# Shaping a minibinder against a fungal DUF718 protein

The target is a DUF718 domain protein from the Pezizomycotina fungi, and its sequence here may cover just one domain. The site is largely helical, with some loop residues, and mixes nonpolar and charged side chains.

Target sequence: MAPVRRIAQIVHLKPSAVEAYKECHANVWPEVLQQIKECNIRDYSIFFDNERTLFATFKYVGDDYEADMEKMRANPRVREWWAMTDGMQESPIPGAVSSAEGSGWWKVLDEVFYTD

Starting minibinder, 79 residues: ETLEERFEKRYQHILKEALRILKAGPKATIDEKEKNTIEFINFYIAVIEIKDSKDPEIQRIYKIHLERVKELRSIIRAQ

Predicted starting complex, target first:
Amino acid sequence: MAPVRRIAQIVHLKPSAVEAYKECHANVWPEVLQQIKECNIRDYSIFFDNERTLFATFKYVGDDYEADMEKMRANPRVREWWAMTDGMQESPIPGAVSSAEGSGWWKVLDEVFYTD
Amino acid sequence: ETLEERFEKRYQHILKEALRILKAGPKATIDEKEKNTIEFINFYIAVIEIKDSKDPEIQRIYKIHLERVKELRSIIRAQ
């Protein structure tokens, strides 16, 4: 069995976008949801601390993470979705460009404890 | 173009499209719904960005458009 990879990430949410962010996630576009599934992402959750920080966690169950992420970045519907959500967010990564370009938008966190 | 004219123009455009899409029902395309939602979301953000202005005229504009956001949200959710 292929090992499951657990990822945790953060980004900051602009104060003016809190309500809008929640609104758009009430009805995420079906093509975006499908691409997440096809790219071997499972148990995808986004948490908000009610201050400024969004926390995303997911399991990656595929064989080639970078190849799957390239597929996601190439999808025009995902790119439209990210353009909208990137505009609501501020990346904590110095020099970040967007979710679709550059070396990253969400900052990946180290896993410091796990139990099944 | 004044701030008031800019907000009025955006609201009228989003409303017109939202109602047309609602009336079209199953005939509305996914692309039309997504564009309408993106425009609504950006309008919502723009309204909230003026929430805390100390200028009484901007506060008047904010209060009008906050109610308009609620109206648009209801229509878009019904699509």

Every structure and every shift in binding is computed, with none measured. Each variant is made from the best design so far, called the reference, and compared with it.

## Binder helix 2 and the target's Trp29 loop

Q: The starting design has no reliable pose, so binder Asp31 and Arg77 have no assignable contacts. Is D31W with R77K an upgrade?

A: No, a predicted downgrade. The pose remains uncertain, so contacts cannot explain why.

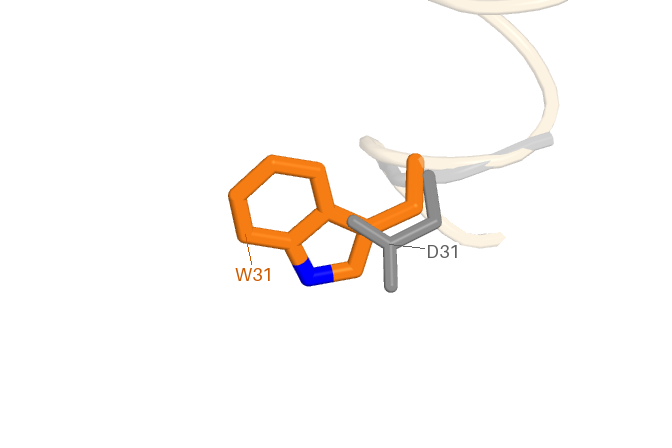
D31W, with the old binder laid onto the new pose, the old side chain gray and the new orange; target residues, blue elsewhere, are too distant to draw. These views use one predicted model apiece and draw its polar contacts as dashes; the text follows the consensus of the predictions, so the two can differ.

Q: Binder Glu34 likewise has no assignable partner. Does E34H reduce binding to the target?

A: No, it greatly increases predicted binding, and this becomes the reference. A credible pose appears, with His34 against target Trp29 and Arg77. A ring probably suits these flat side-chain groups better than a carboxylate does.

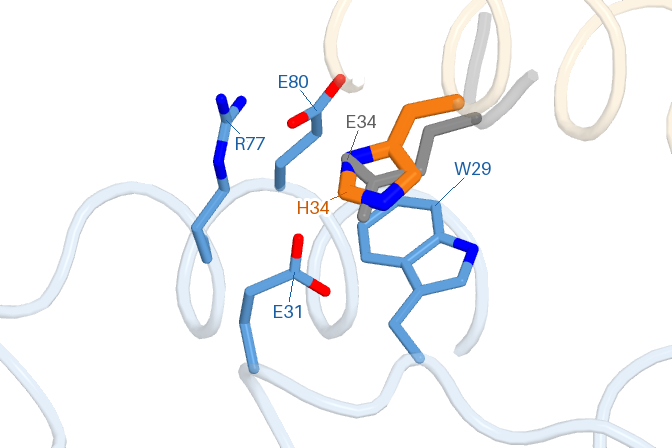
E34H beside target Trp29, Glu31, Arg77 and Glu80.

Q: Binder Thr37 only grazes target Trp29. Does T37F help or hurt?

A: It helps in the prediction, and is kept. Phe37 reaches target Cys24, Asn27, Trp29 and Met84, apparently filling a mostly nonpolar hollow that threonine leaves empty.

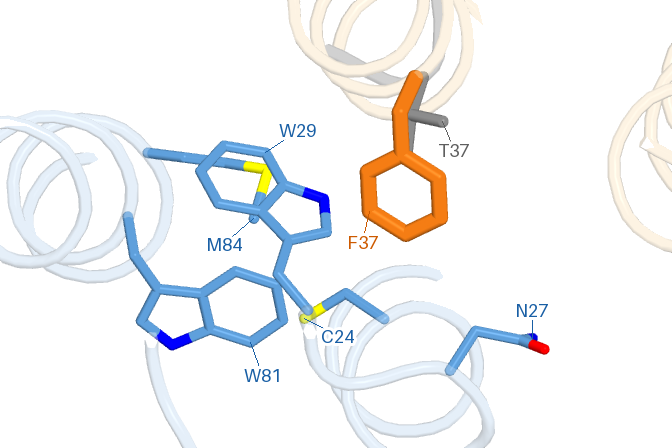
T37F among target Cys24, Asn27, Trp29, Trp81 and Met84.

## The middle of helix 2 and its neighbors

Q: Binder Tyr44 rests on target Glu19 and Ala20. Is the Y44I variant a stronger binder than the reference?

A: Yes, it is predicted to be stronger, and carries forward. Ile44 adds target Glu23, while binder Phe37, Ile41 and Ile48 gain target Trp81, Ala20 and Glu19, respectively. The smaller side chain may let the whole helix settle closer.

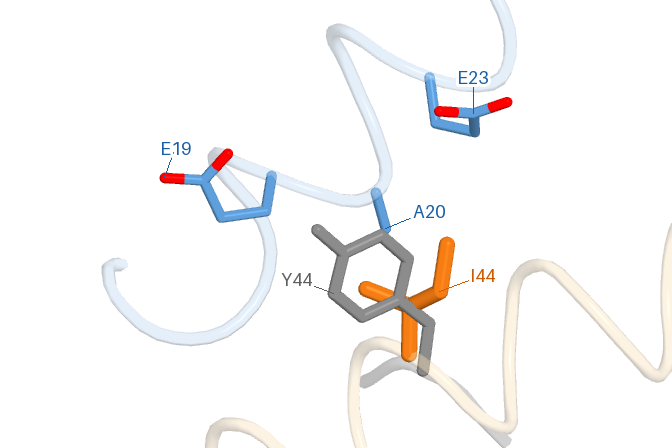
Y44I against target Glu19, Ala20 and Glu23.

Q: Binder Ile41 touches target Ala20, Glu23, Cys24 and Met84. How would I41L change the interaction?

A: It would be expected to weaken it, so Ile41 stays. Leu41 adds target Met88, but binder Phe37 loses target Trp81. Moving the side chain's branch point may disturb the neighboring ring's fit.

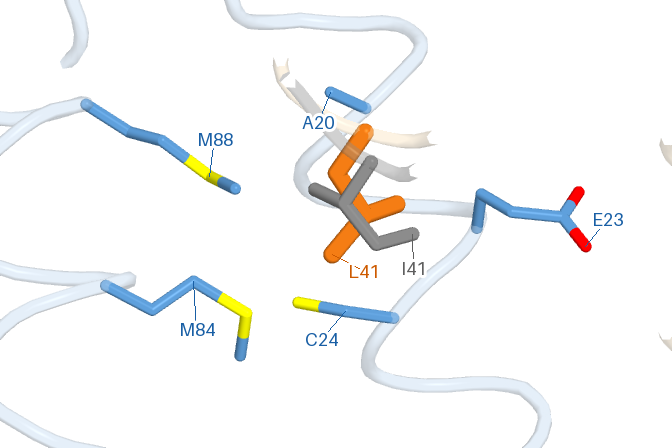
I41L among target Ala20, Glu23, Cys24, Met84 and Met88.

Q: Binder His34 now lies against target Trp29 and hydrogen-bonds to target Glu80. Is H34R an upgrade?

A: No, a computed downgrade. Arg34 keeps the Trp29 contact and forms salt bridges with target Glu31 and Glu80, but also presses against target Arg77. Repulsion between the two positive charges may offset those bridges.

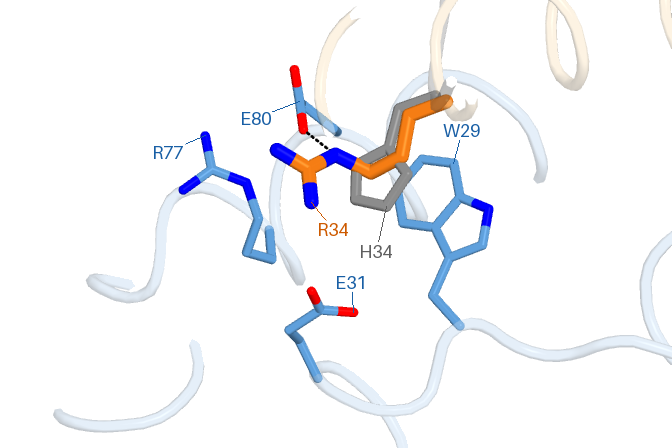
H34R near target Trp29, Glu31, Arg77 and Glu80.

Q: Binder Phe37 nestles among target Cys24, Trp29, Trp81 and Met84. Does F37I reduce binding?

A: Yes, it sharply reduces predicted binding. Ile37 merely brushes Trp29, and binder Ile41 and Ile48 lose target Ala20 and Glu19, respectively. Being nonpolar seems insufficient here without the ring's reach and breadth.

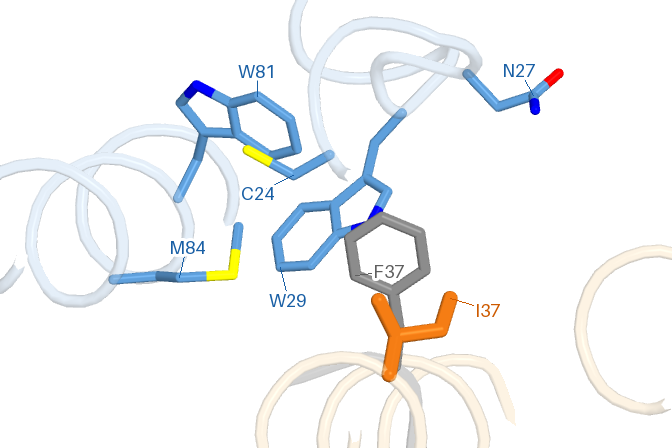
F37I among target Cys24, Asn27, Trp29, Trp81 and Met84.

## The rim around target Ser16

Q: Binder Ile48 lies on target Ser16 and Glu19. Does I48W help or hurt?

A: Neither, as modelled, so the reference stands. Trp48 meets the same two residues, suggesting that this polar edge offers extra bulk little to grip.

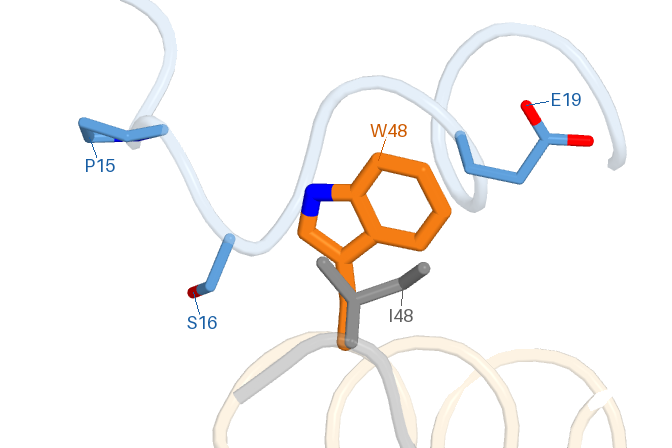
I48W beside target Pro15, Ser16 and Glu19.

Q: Binder Glu49 makes only glancing contact with target Ser16. Is the E49I variant a stronger binder than the reference?

A: No, it is predicted to be weaker. Ile49 makes the same faint contact, so the contacts offer no explanation. Exposing a nonpolar group to water is one possible cost.

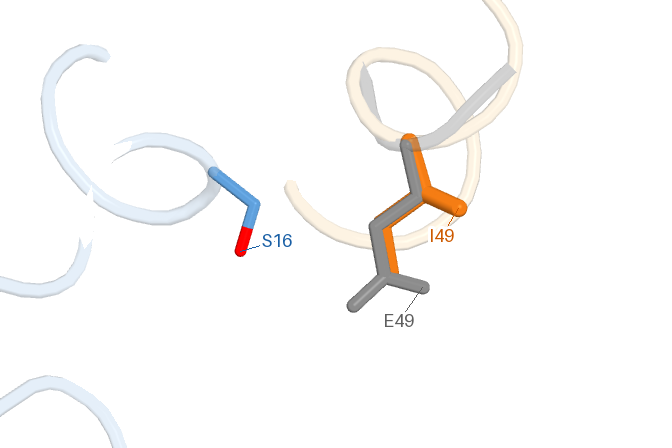
E49I near target Ser16.

Q: Binder Ile45 touches target Ala17, Ala20 and Met88, while binder Ile48 meets target Ser16 and Glu19. How would I45Q with I48Q change the interaction?

A: It would be expected to strengthen it, and both mutations join the reference. Gln45 keeps Ala17 and hydrogen-bonds to the backbone of target Gly87, while Gln48 retains both partners. Binder Asp31 also comes near the like-charged target Glu80. Amides may suit this rim, though neither mutation can be credited alone.

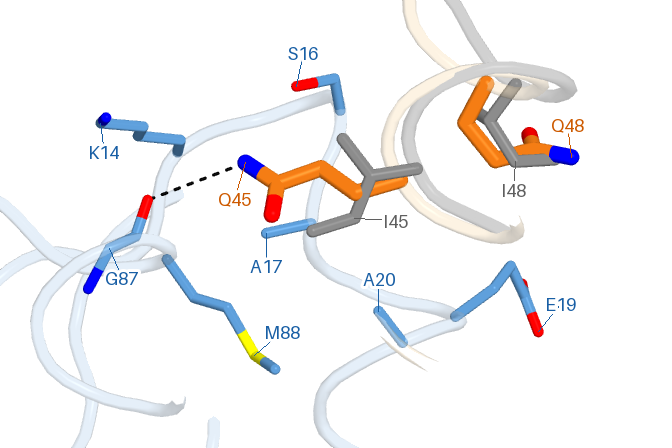
I45Q and I48Q near target Ser16, Ala17, Glu19, Ala20, Gly87 and Met88.

## Around target Glu23 and Trp29

Q: Binder Ile44 contacts target Glu19, Ala20 and Glu23, and binder Arg77, on helix 3, forms a salt bridge with that same Glu23. Is I44L with R77K an upgrade?

A: No, a predicted downgrade. Leu44 keeps its partners, but Lys77 loses the bridge and only skims target Asn27. The missing bridge is a plausible cause, although leucine's shape could also matter.

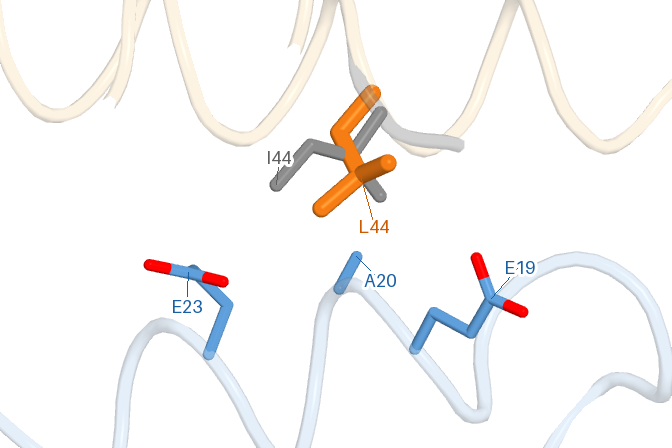
I44L against target Glu19, Ala20 and Glu23.

Q: In the present reference, binder His34 leans on target Trp29 and Arg77. Does H34R reduce binding in this setting?

A: No, predicted binding holds, and His34 stays. Arg34 touches Trp29 and bridges to target Glu31, still near the positive target Arg77. This time histidine has no hydrogen bond to surrender, and binder Asp31 moves clear of target Glu80, which may explain the milder result.

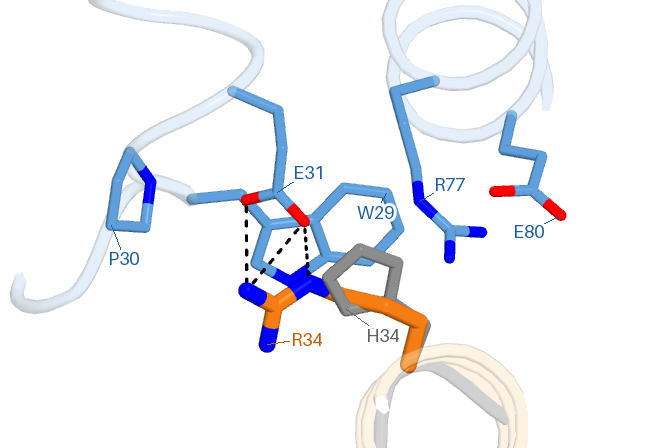
H34R beside target Trp29, Pro30, Glu31, Arg77 and Glu80.

Q: Binder Ile41 sits against target Ala20, Glu23, Cys24 and Met84. Does I41V help or hurt?

A: Neither, by prediction, and Ile41 remains. Val41 gives up only Glu23, while binder Ile38 gains target Glu80. Valine branches next to the backbone, like isoleucine and unlike leucine, which may preserve the fit.

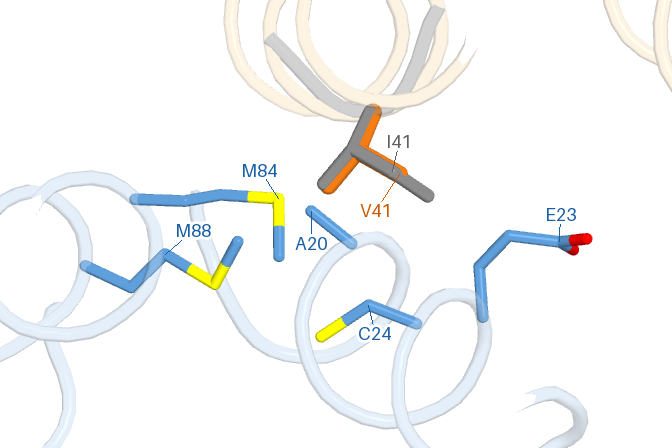
I41V among target Ala20, Glu23, Cys24, Met84 and Met88.

Q: Binder Ile41 has those same four partners, and binder Arg77 pairs with target Glu23. Is the variant with I41Y and R77N a stronger binder than the reference?

A: No, it is predicted to be far weaker. Tyr41 loses target Met84, and Asn77 has no lasting contact. Binder Phe40 and Ile44 also lose target Glu23. Crowding by tyrosine and the broken salt bridge may both contribute, but this variant cannot separate them.

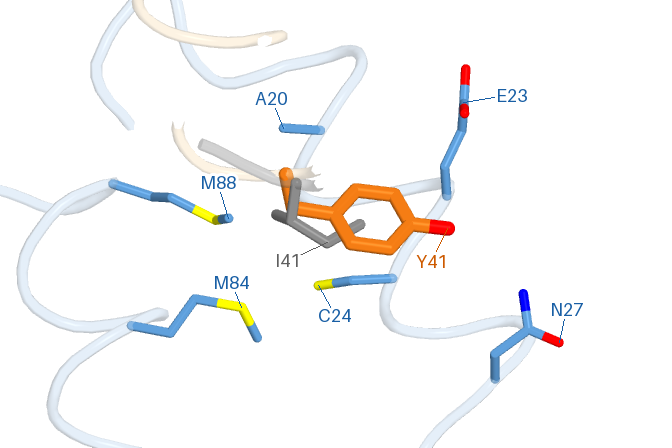
I41Y among target Ala20, Glu23, Cys24, Asn27, Met84 and Met88.

## Along the contact face of helix 2

Q: Binder Gln48 touches target Ser16 and Glu19. How would Q48S change the interaction?

A: As modelled, it likely wouldn't change it, so Gln48 stays. Ser48 keeps only Ser16, and binder Gln45 loses its hydrogen bond to target Gly87. Neither lost contact appears essential.

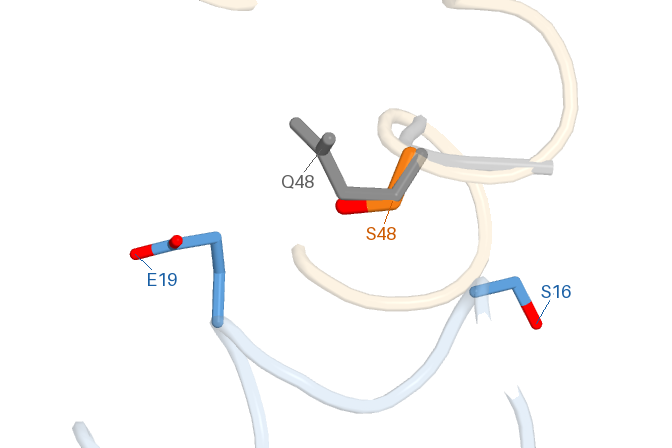
Q48S beside target Ser16 and Glu19.

Q: Binder Ile44 rests on target Glu19, Ala20 and Glu23. Is I44Y an upgrade?

A: No, a computed downgrade. Tyr44 reaches all three, but binder Ile41 trades target Ala20 for Met88. That Ala20 contact is also missing in the earlier Tyr44 reference, suggesting that the large ring alters how the helix sits.

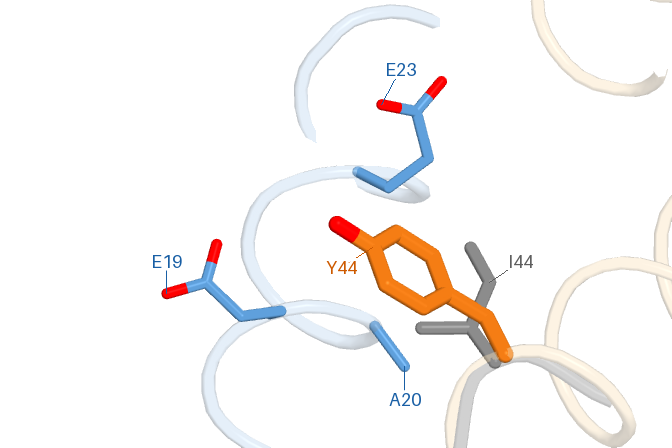
I44Y against target Glu19, Ala20 and Glu23.

Q: Binder His34 touches target Trp29 and Arg77, while binder Gln45 meets target Ala17 and the Gly87 backbone. Does H34Y with Q45I reduce binding?

A: No, predicted binding holds, and the reference is unchanged. Tyr34 keeps both partners and adds a hydrogen bond to target Glu31. Ile45 exchanges the backbone bond for contact with target Ala20 and Met88. The mutations could each be neutral, or could cancel.

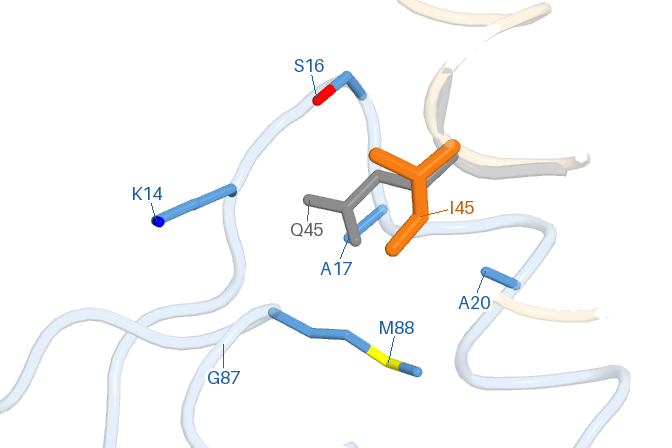
Q45I near target Ala17, Ala20, Gly87 and Met88.

## The whole interface

The best design carries E34H, T37F, Y44I, I45Q and I48Q. It has a confidently modelled interface and is predicted to bind far better than the start.

Its sequence: ETLEERFEKRYQHILKEALRILKAGPKATIDEKHKNFIEFINFIQAVQEIKDSKDPEIQRIYKIHLERVKELRSIIRAQ

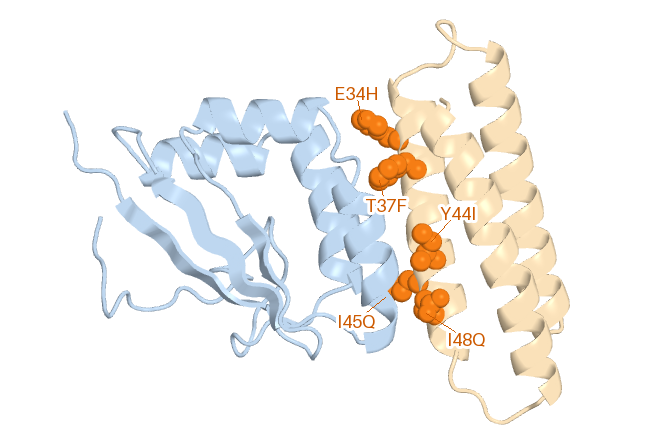
The final complex, with the target pale blue, the binder pale orange and side chains that differ from the start as orange spheres.

The predictions favor a binder helix with a nonpolar center and more polar ends. At its heart, binder Phe37 sets an aromatic ring among target Cys24, Trp29, Trp81 and Met84. Beside it, they favor isoleucine or valine at binder position 41, and isoleucine over tyrosine at 44.

At one end, binder His34 suits target Trp29 and Arg77 far better than glutamate does, while arginine at best matches it. At the other, glutamines at binder positions 45 and 48 are favored as a pair, though 48 tolerates different sizes. From helix 3, binder Arg73 and Arg77 form salt bridges with target Glu23. Every variant replacing binder Arg77 fares worse, although always alongside another mutation.

On the binder, the predictions argue against glutamate at 34, threonine or isoleucine at 37, leucine and possibly tyrosine at 41, tyrosine at 44, and isoleucine at 49. They favor side chains that fill their own space while leaving their neighbors well seated.